The starting design is a 77-residue minibinder set against a zinc- or iron-chelating domain-containing protein from Eubacteriales, possibly just one domain of it.

Target: MLKPSEVKKAAKAIEADNIRFRSFLKIHADEEELDKQFLALHNELFAYYDCRKCRNCCKMYKGTFQEDELEKAAGYMNITTDQFKDIFLEFDEREYSYETRHRPCDFLDEDGECKLGDMKPESCKTYPYTNQPERLWSLYSMLNVVEVCPVAFEIFERLKEIYRFKSRQRY

Starting design: MPRSEEEEEIYALFMQAYGGLPNAEEYFRILYDYYMYGIPLSEGLAAIIPEEERERIIRDFEDFVEGIRFRRRRLRR

Backbone model:
């Protein structure tokens, strides 16, 4: 498992292999089998991984809230929805959603915990999406995720072994 | 009308994957208008793309858009 600080450089070093691997999977992988393989690796690798010691995702992305997620987050903070928006969020007209203002995320505490707890948005709960269905149709998006998440990077490398994909680049 | 930076990136990926198809430019325009503006696919794609290929092309297009938007959020913003 790469250290959190090593992931972006490693992913960039093998980026061409990952683009080739996406193309390989689009041709050769069965959709349901790929979902099972992703999920199995997700469960195996996250079982012993402490995300609190990483939080690259919270450091590198702005958290994104849908309109229907604001009330529960604001309630958790004991403030109104309007106060929550005014203090912590900016509206993104292009995606019609609210995003946090800063990197690292204002809700990331010193212990690697989220100040919103279980009321954090769904996009934060499901990141890096490796346990989600329809993985064959999100492989291009996954190339961005493997630059950030050490576990997602490792899952992608393990998939290359399962499919006997021949790497040309090293990290 | 000039393409936005985002549209140009989506266009480049689409043409890399599907540029060899006849009418690839028309396919891109129909998919882009559908995804960005909600313009129905039934008029354009139903007329020119076989049903079995249609779903695959749409799903790949959505993957390109989502991947570019994810990257465009920029880790340094």
């Amino acid at each position: 498992m790469l250290k959190p600080s090593e992931v972006k450089k490693a992913a960039k070093a093998i980026e061409a292999d990952n683009i080739r691997f996406r193309s390989f999977l689009k041709i050769h992988a069965d959709e349901e089998e790929l979902d099972k393989q992703f999920l199995a690796l997700h469960n195996e690798l996250f079982a012993y991984y402490d995300c609190r010691k990483c939080r690259n995702c919270c450091k590198m992305y702005k958290g994104t809230f849908q309109e229907d997620e604001l009330e529960k987050a604001a309630g958790y903070m004991n403030i109104t929805t309007d106060q929550f928006k005014d203090i912590f969020l900016e509206f993104d007209e292009r995606e019609y959603s609210y995003e946090t203002r800063h990197r690292p995320c204002d809700f990331l505490d010193e212990d690697g915990e989220c100040k919103l707890g279980d009321m954090k948005p769904e996009s934060c709960k499901t990141y890096p999406y490796t346990n989600q269905p329809e993985r064959l149709w999100s492989l291009y998006s996954m190339l961005n995720v493997v630059e950030v998440c050490p576990v997602a990077f490792e899952i992608f490398e393990r998939l290359k072994e399962i499919y006997r994909f021949k790497s040309r680049q090293r990290y | 009308m000039p393409r936005s930076e985002e549209e140009e990136e989506i266009y480049a990926l689409f043409m890399q994957a599907y540029g060899g198809l006849p009418n690839a430019e028309e396919y891109f325009r129909i998919l882009y208008d559908y995804y960005m503006y909600g313009i129905p696919l039934s008029e354009g794609l139903a007329a020119i793309i076989p049903e079995e290929e249609r779903e695959r092309i749409i799903r790949d297009f959505e993957d390109f858009v989502e991947g570019i938007r994810f990257r465009r959020r920029r880790l340094r913003r």

All structures and binding outcomes here are computational estimates, and none has been measured.

The binder lies against the target mainly through its fourth helix. There, D63 hydrogen-bonds to the target backbone from L139 to S141, while R59, D60, D63 and R73 form salt bridges. Binder F64 and, from the first helix, L13 rest against target Y140. Each round alters the incumbent, the best design so far.

Q: Binder R59 pairs with target E31 and E134 and leans on W137. Does R to S at position 59 help or harm binding?

A: It is predicted to harm, and no reliable pose emerges. Serine probably lacks the reach and charge for those contacts.

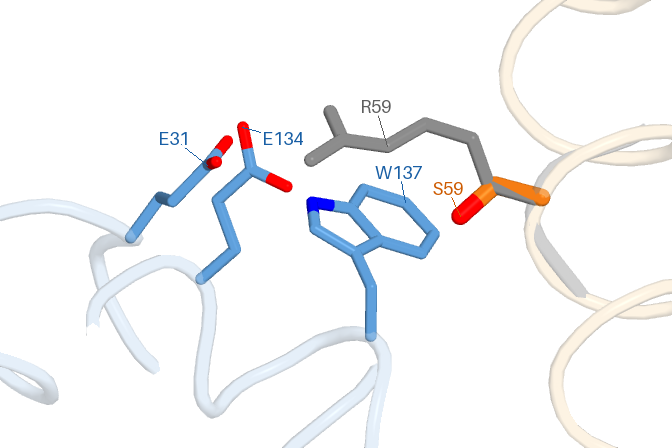
R to S at position 59 near target E31, E134 and W137, on the earlier pose, with the old side chain gray, the new orange and target residues blue. Each close-up shows one of several predicted models, with close polar atoms joined by dashes; some don't hold up in repeat predictions, and the text doesn't count them.

Q: Binder R72, in the fourth helix, sits near the like-charged target R94. Is binding lower or higher after R to G at position 72?

A: Lower, by prediction, with no dependable placement. Glycine may loosen the helix enough to outweigh any relief from repulsion.

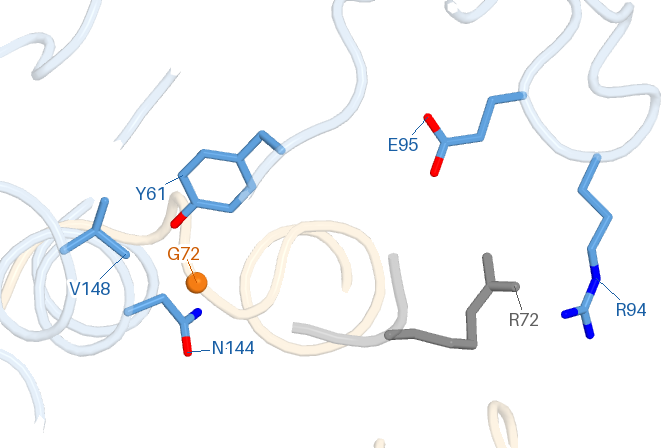
R to G at position 72, on the earlier pose, near target R94 and E95.

Q: Binder R69, on the same helix, grazes target E95. Does R to S at position 69 make the binder less sticky?

A: Yes, it is modelled as less sticky, and its position is uncertain. So faint a contact hardly explains the loss.

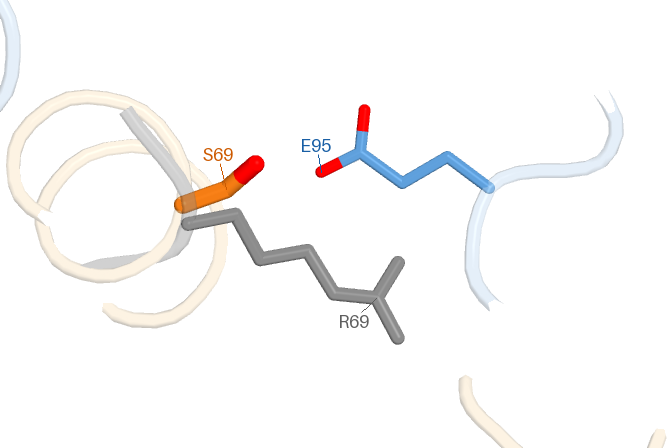
R to S at position 69, on the earlier pose, beside target E95.

Q: Binder E8 has no lasting contact, L13 meets target Y140, and L75 brushes target R103. Does combining E to D at position 8, L to Y at position 13 and L to F at position 75 at least match the incumbent?

A: No, it is predicted to fall short, without a convincing pose. No single change can be blamed.

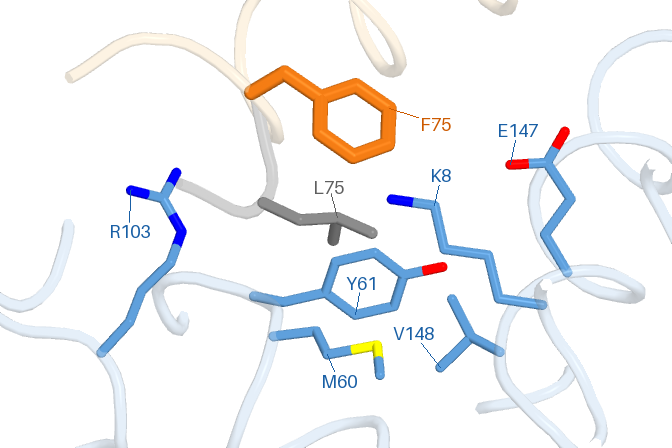
L to F at position 75, with target M60, Y61 and R103.

Q: Binder R59 still engages target E31, E134 and W137. Is R to W at position 59 helpful or harmful?

A: Harmful, as computed, and the pose is doubtful. Small and bulky neutral replacements both lose, suggesting that the charge matters.

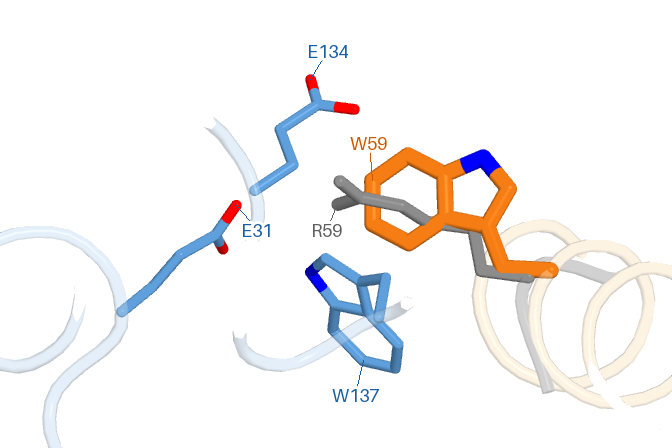
R to W at position 59, on the earlier pose, near target E31, E134 and W137.

Q: Binder M36, in the second helix, makes no consistent target contact. Does binding fall or rise with M to K at position 36?

A: Predicted binding rises greatly, and this becomes the incumbent. K36 has no steady contact either. The backbone of binder D63 gains a hydrogen bond to target S141, while R59 loses target E31 and F70 loses target Y127 and V145. These shifts do not explain so large a gain.

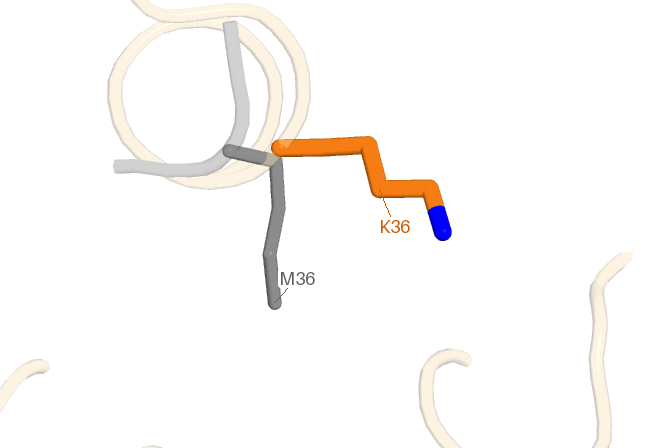
M to K at position 36, with the old binder on the new pose and no target residue near enough to draw.

Q: Binder F70 rests on target Y61 and N144. Is the binder less sticky with F to P at position 70?

A: Yes, far less in the prediction, with no trustworthy pose. Proline removes the aromatic ring and probably distorts the fourth helix.

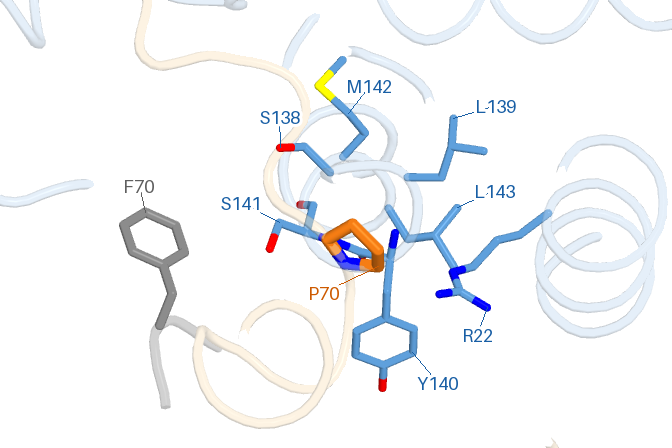
F to P at position 70, on the earlier pose, with target R22, Y140 and S141.

Q: Binder R73 now pairs with target D92, and its backbone hydrogen-bonds to target R103. Does R to F at position 73 keep up with the incumbent?

A: No, it is computed to fall far short and cannot be placed confidently. A neutral ring likely suits this charged patch poorly.

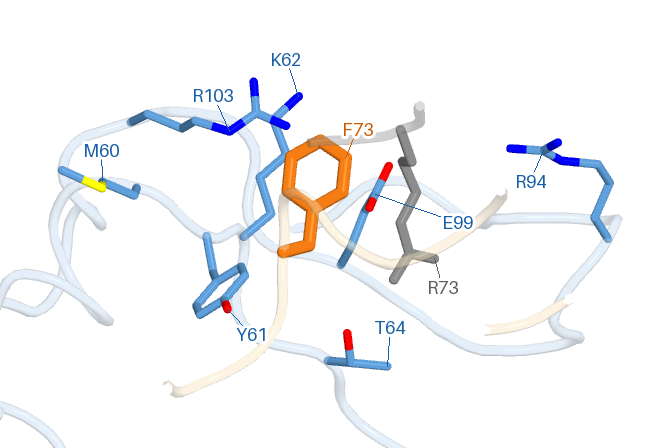
R to F at position 73, on the earlier pose, near target R94, E99 and R103.

Q: Binder R74 touches target Y61, pairs with E147 and bonds through its backbone to R103. Does R to L at position 74 help or harm?

A: It helps predicted binding and is carried forward. L74 retains only target Y61, while the backbone of binder R77 gains a hydrogen bond to target K62. Nonpolar packing may be worth more here than the salt bridge.

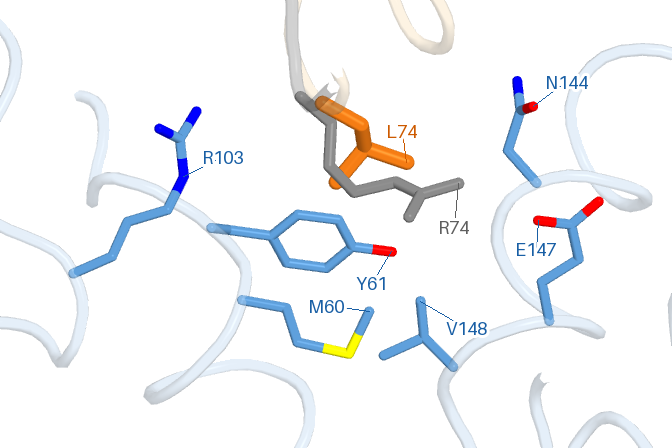
R to L at position 74, with target Y61, R103 and E147.

Q: Binder F64 lies against target R22 and Y140. Is binding lower or higher after F to Y at position 64?

A: Lower in the model, so F64 stays. Y64 keeps target Y140 but loses R22. Among other shifts, binder E66 gains target S141 and binder R71 loses its salt bridge to target E147. The added hydroxyl may nudge the helix into a poorer fit.

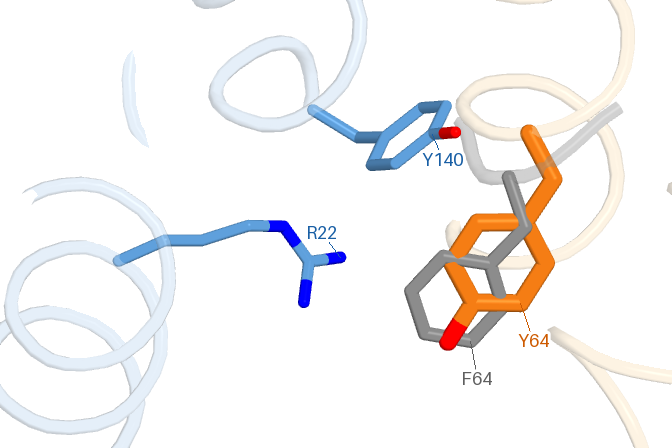
F to Y at position 64, beside target R22 and Y140.

Q: Binder L13 contacts target Y140. Does L to V at position 13 cost stickiness?

A: No, the binder is predicted to be stickier, and the change is kept. V13 still meets target Y140, though binder D63 loses its salt bridge to target R22. The shorter side chain may let the helices settle better.

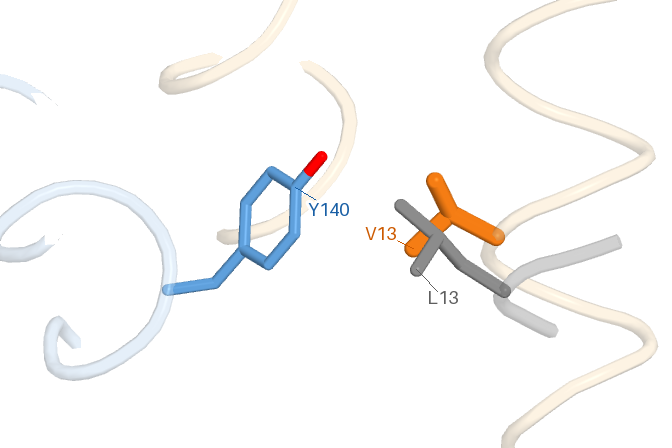
L to V at position 13, beside target Y140.

Q: Binder A17 and A46, in the first and third helices, lack steady contacts, while the G67 backbone bonds to target S141 and N144. Do A to F at position 17, A to S at position 46 and G to A at position 67 together reach the incumbent's level?

A: Yes, they surpass it in the prediction, and all are kept. F17 meets target I19 and Y140, A67 nestles against target Y140 and S141 while keeping the N144 bond, and S46 has no stable partner. Binder I68 loses target Y140. Better packing and a firmer helix may both contribute, but the credit cannot be divided.

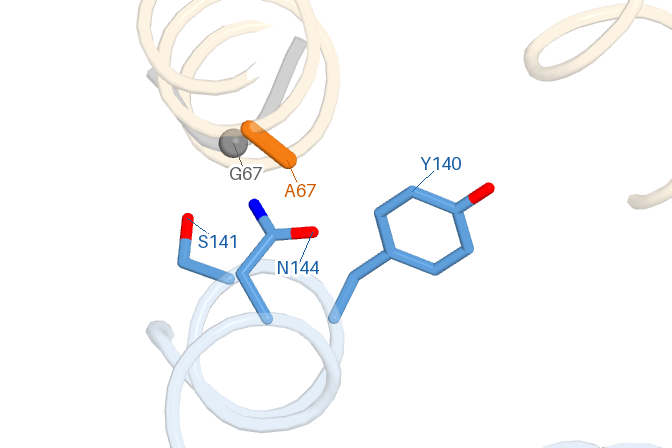
G to A at position 67, with target Y140, S141 and N144.

Q: Binder A67 sits against target Y140, S141 and N144, R69 now bonds to target R94 and E95, and R76 in the tail engages target D92, R94 and R103. Do A to L at position 67, R to K at position 69 and R to D at position 76 jointly help or harm?

A: They harm predicted binding greatly, leaving no credible pose. Crowding at 67 or an acid facing target D92 could be responsible, but no change is isolated.

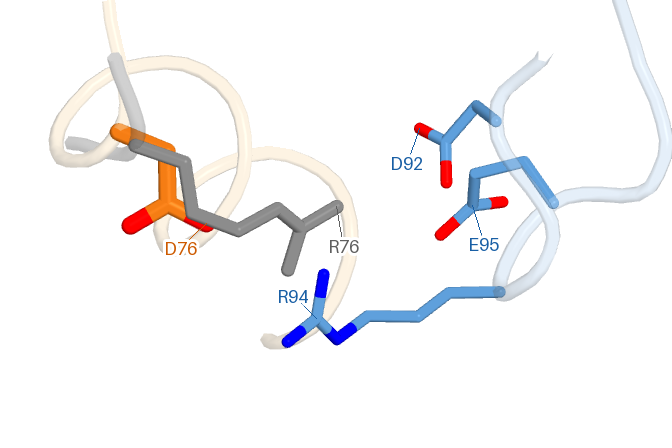
R to D at position 76, on the earlier pose, near target D92, R94 and E95.

Q: In the incumbent, L74 touches target Y61, and its backbone again bonds to target R103. Does binding drop or climb with L to M at position 74?

A: Neither; it is computed to be essentially the same, and L74 stays. M74 keeps target Y61 without the backbone bond, so either nonpolar chain seems adequate.

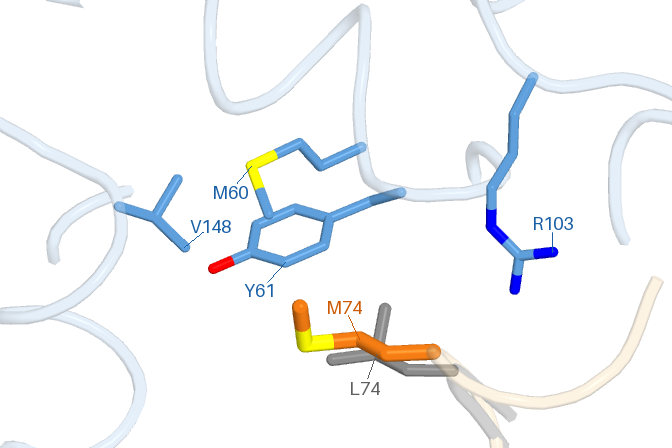
L to M at position 74, with target M60, Y61 and R103.

Q: Binder A67 fits against target Y140 and S141 and bonds through its backbone to N144. Does A to S at position 67 reduce stickiness?

A: No, it is modelled as about equally sticky, and A67 remains. Serine preserves the packing and adds hydrogen bonds to target S141 and N144, which perhaps only replace bonds to water.

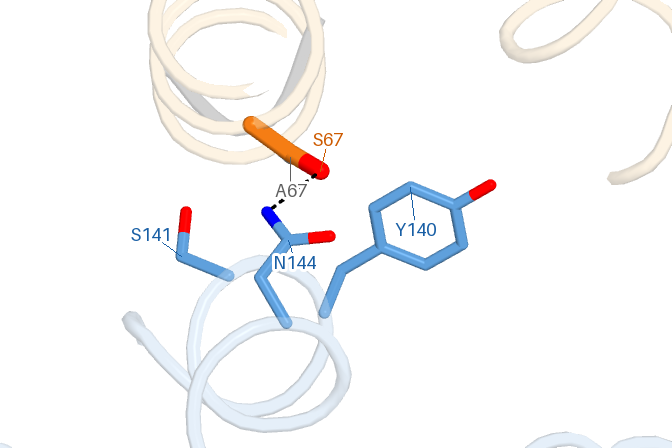
A to S at position 67, with target Y140, S141 and N144.

Q: Binder F17 touches target I19 and Y140, R56 touches target W137, and R71 touches target N144. Does a variant with F to H at position 17, R to Q at position 56 and R to S at position 71 clear the incumbent's bar?

A: No, predicted binding falls far short, and the pose is unresolved. Several packing contacts may weaken at once, though their shares are unknown.

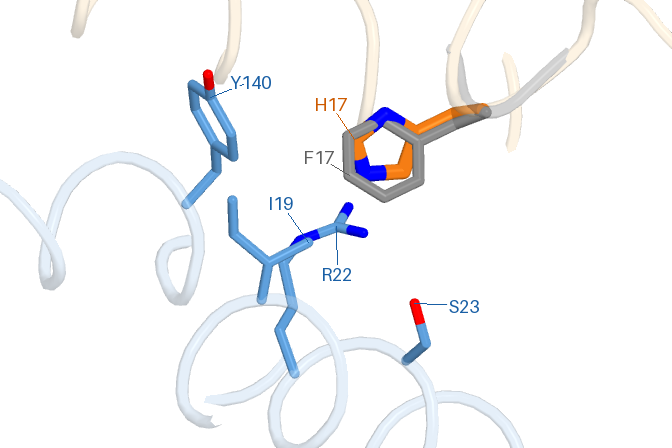
F to H at position 17, on the earlier pose, near target I19 and Y140.

Q: Binder R56 leans on target W137. Is binding lower or higher after R to E at position 56?

A: Lower, by prediction, so R56 stays. E56 keeps target W137 and pairs with K26, and binder L74 gains target M60. However, binder D63 and R69 lose hydrogen bonds to target S141 and R94, respectively. The new salt bridge may pull the helix out of its better alignment.

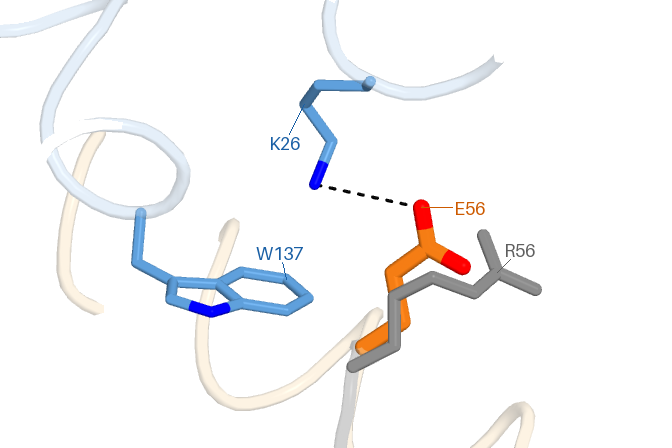
R to E at position 56, with target K26 and W137.

The best design overall carries V13, F17, K36, S46, A67 and L74. It has a confidently modelled interface and is predicted to bind far better than the start.

Final design: MPRSEEEEEIYAVFMQFYGGLPNAEEYFRILYDYYKYGIPLSEGLSAIIPEEERERIIRDFEDFVEAIRFRRRLLRR

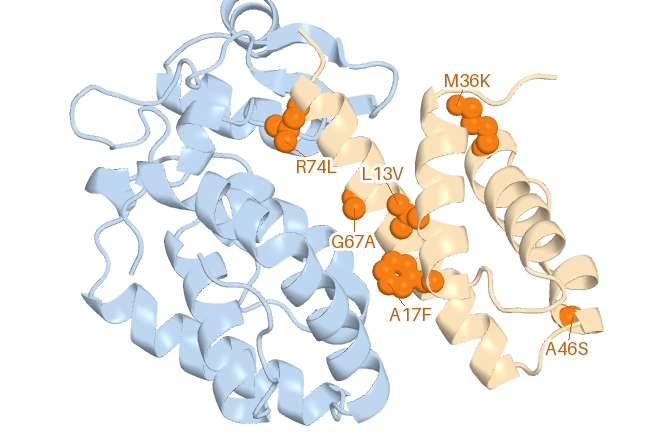
The final complex, with the target pale blue, the binder pale orange and side chains that differ from the start as orange spheres.

For this target, the predictions favor an intact fourth helix with D63 bonded to the target backbone at L139 to S141. Around target Y140 they favor nonpolar packing from binder V13, F17 and F64, with a small residue, alanine or serine, at 67, although F17 and A67 show their benefit only within a group. Target Y61 is best met by binder F70 and leucine or methionine at 74.

The predictions also favor binder arginines at 59, 69, 73 and 76, near target E134, E95 and D92, and at 56 against target W137. K36 is strongly favored, for reasons the contacts leave open. They argue against proline at 70, glycine at 72, tyrosine at 64, glutamate at 56 and the neutral replacements tried at 59, 69 and 73.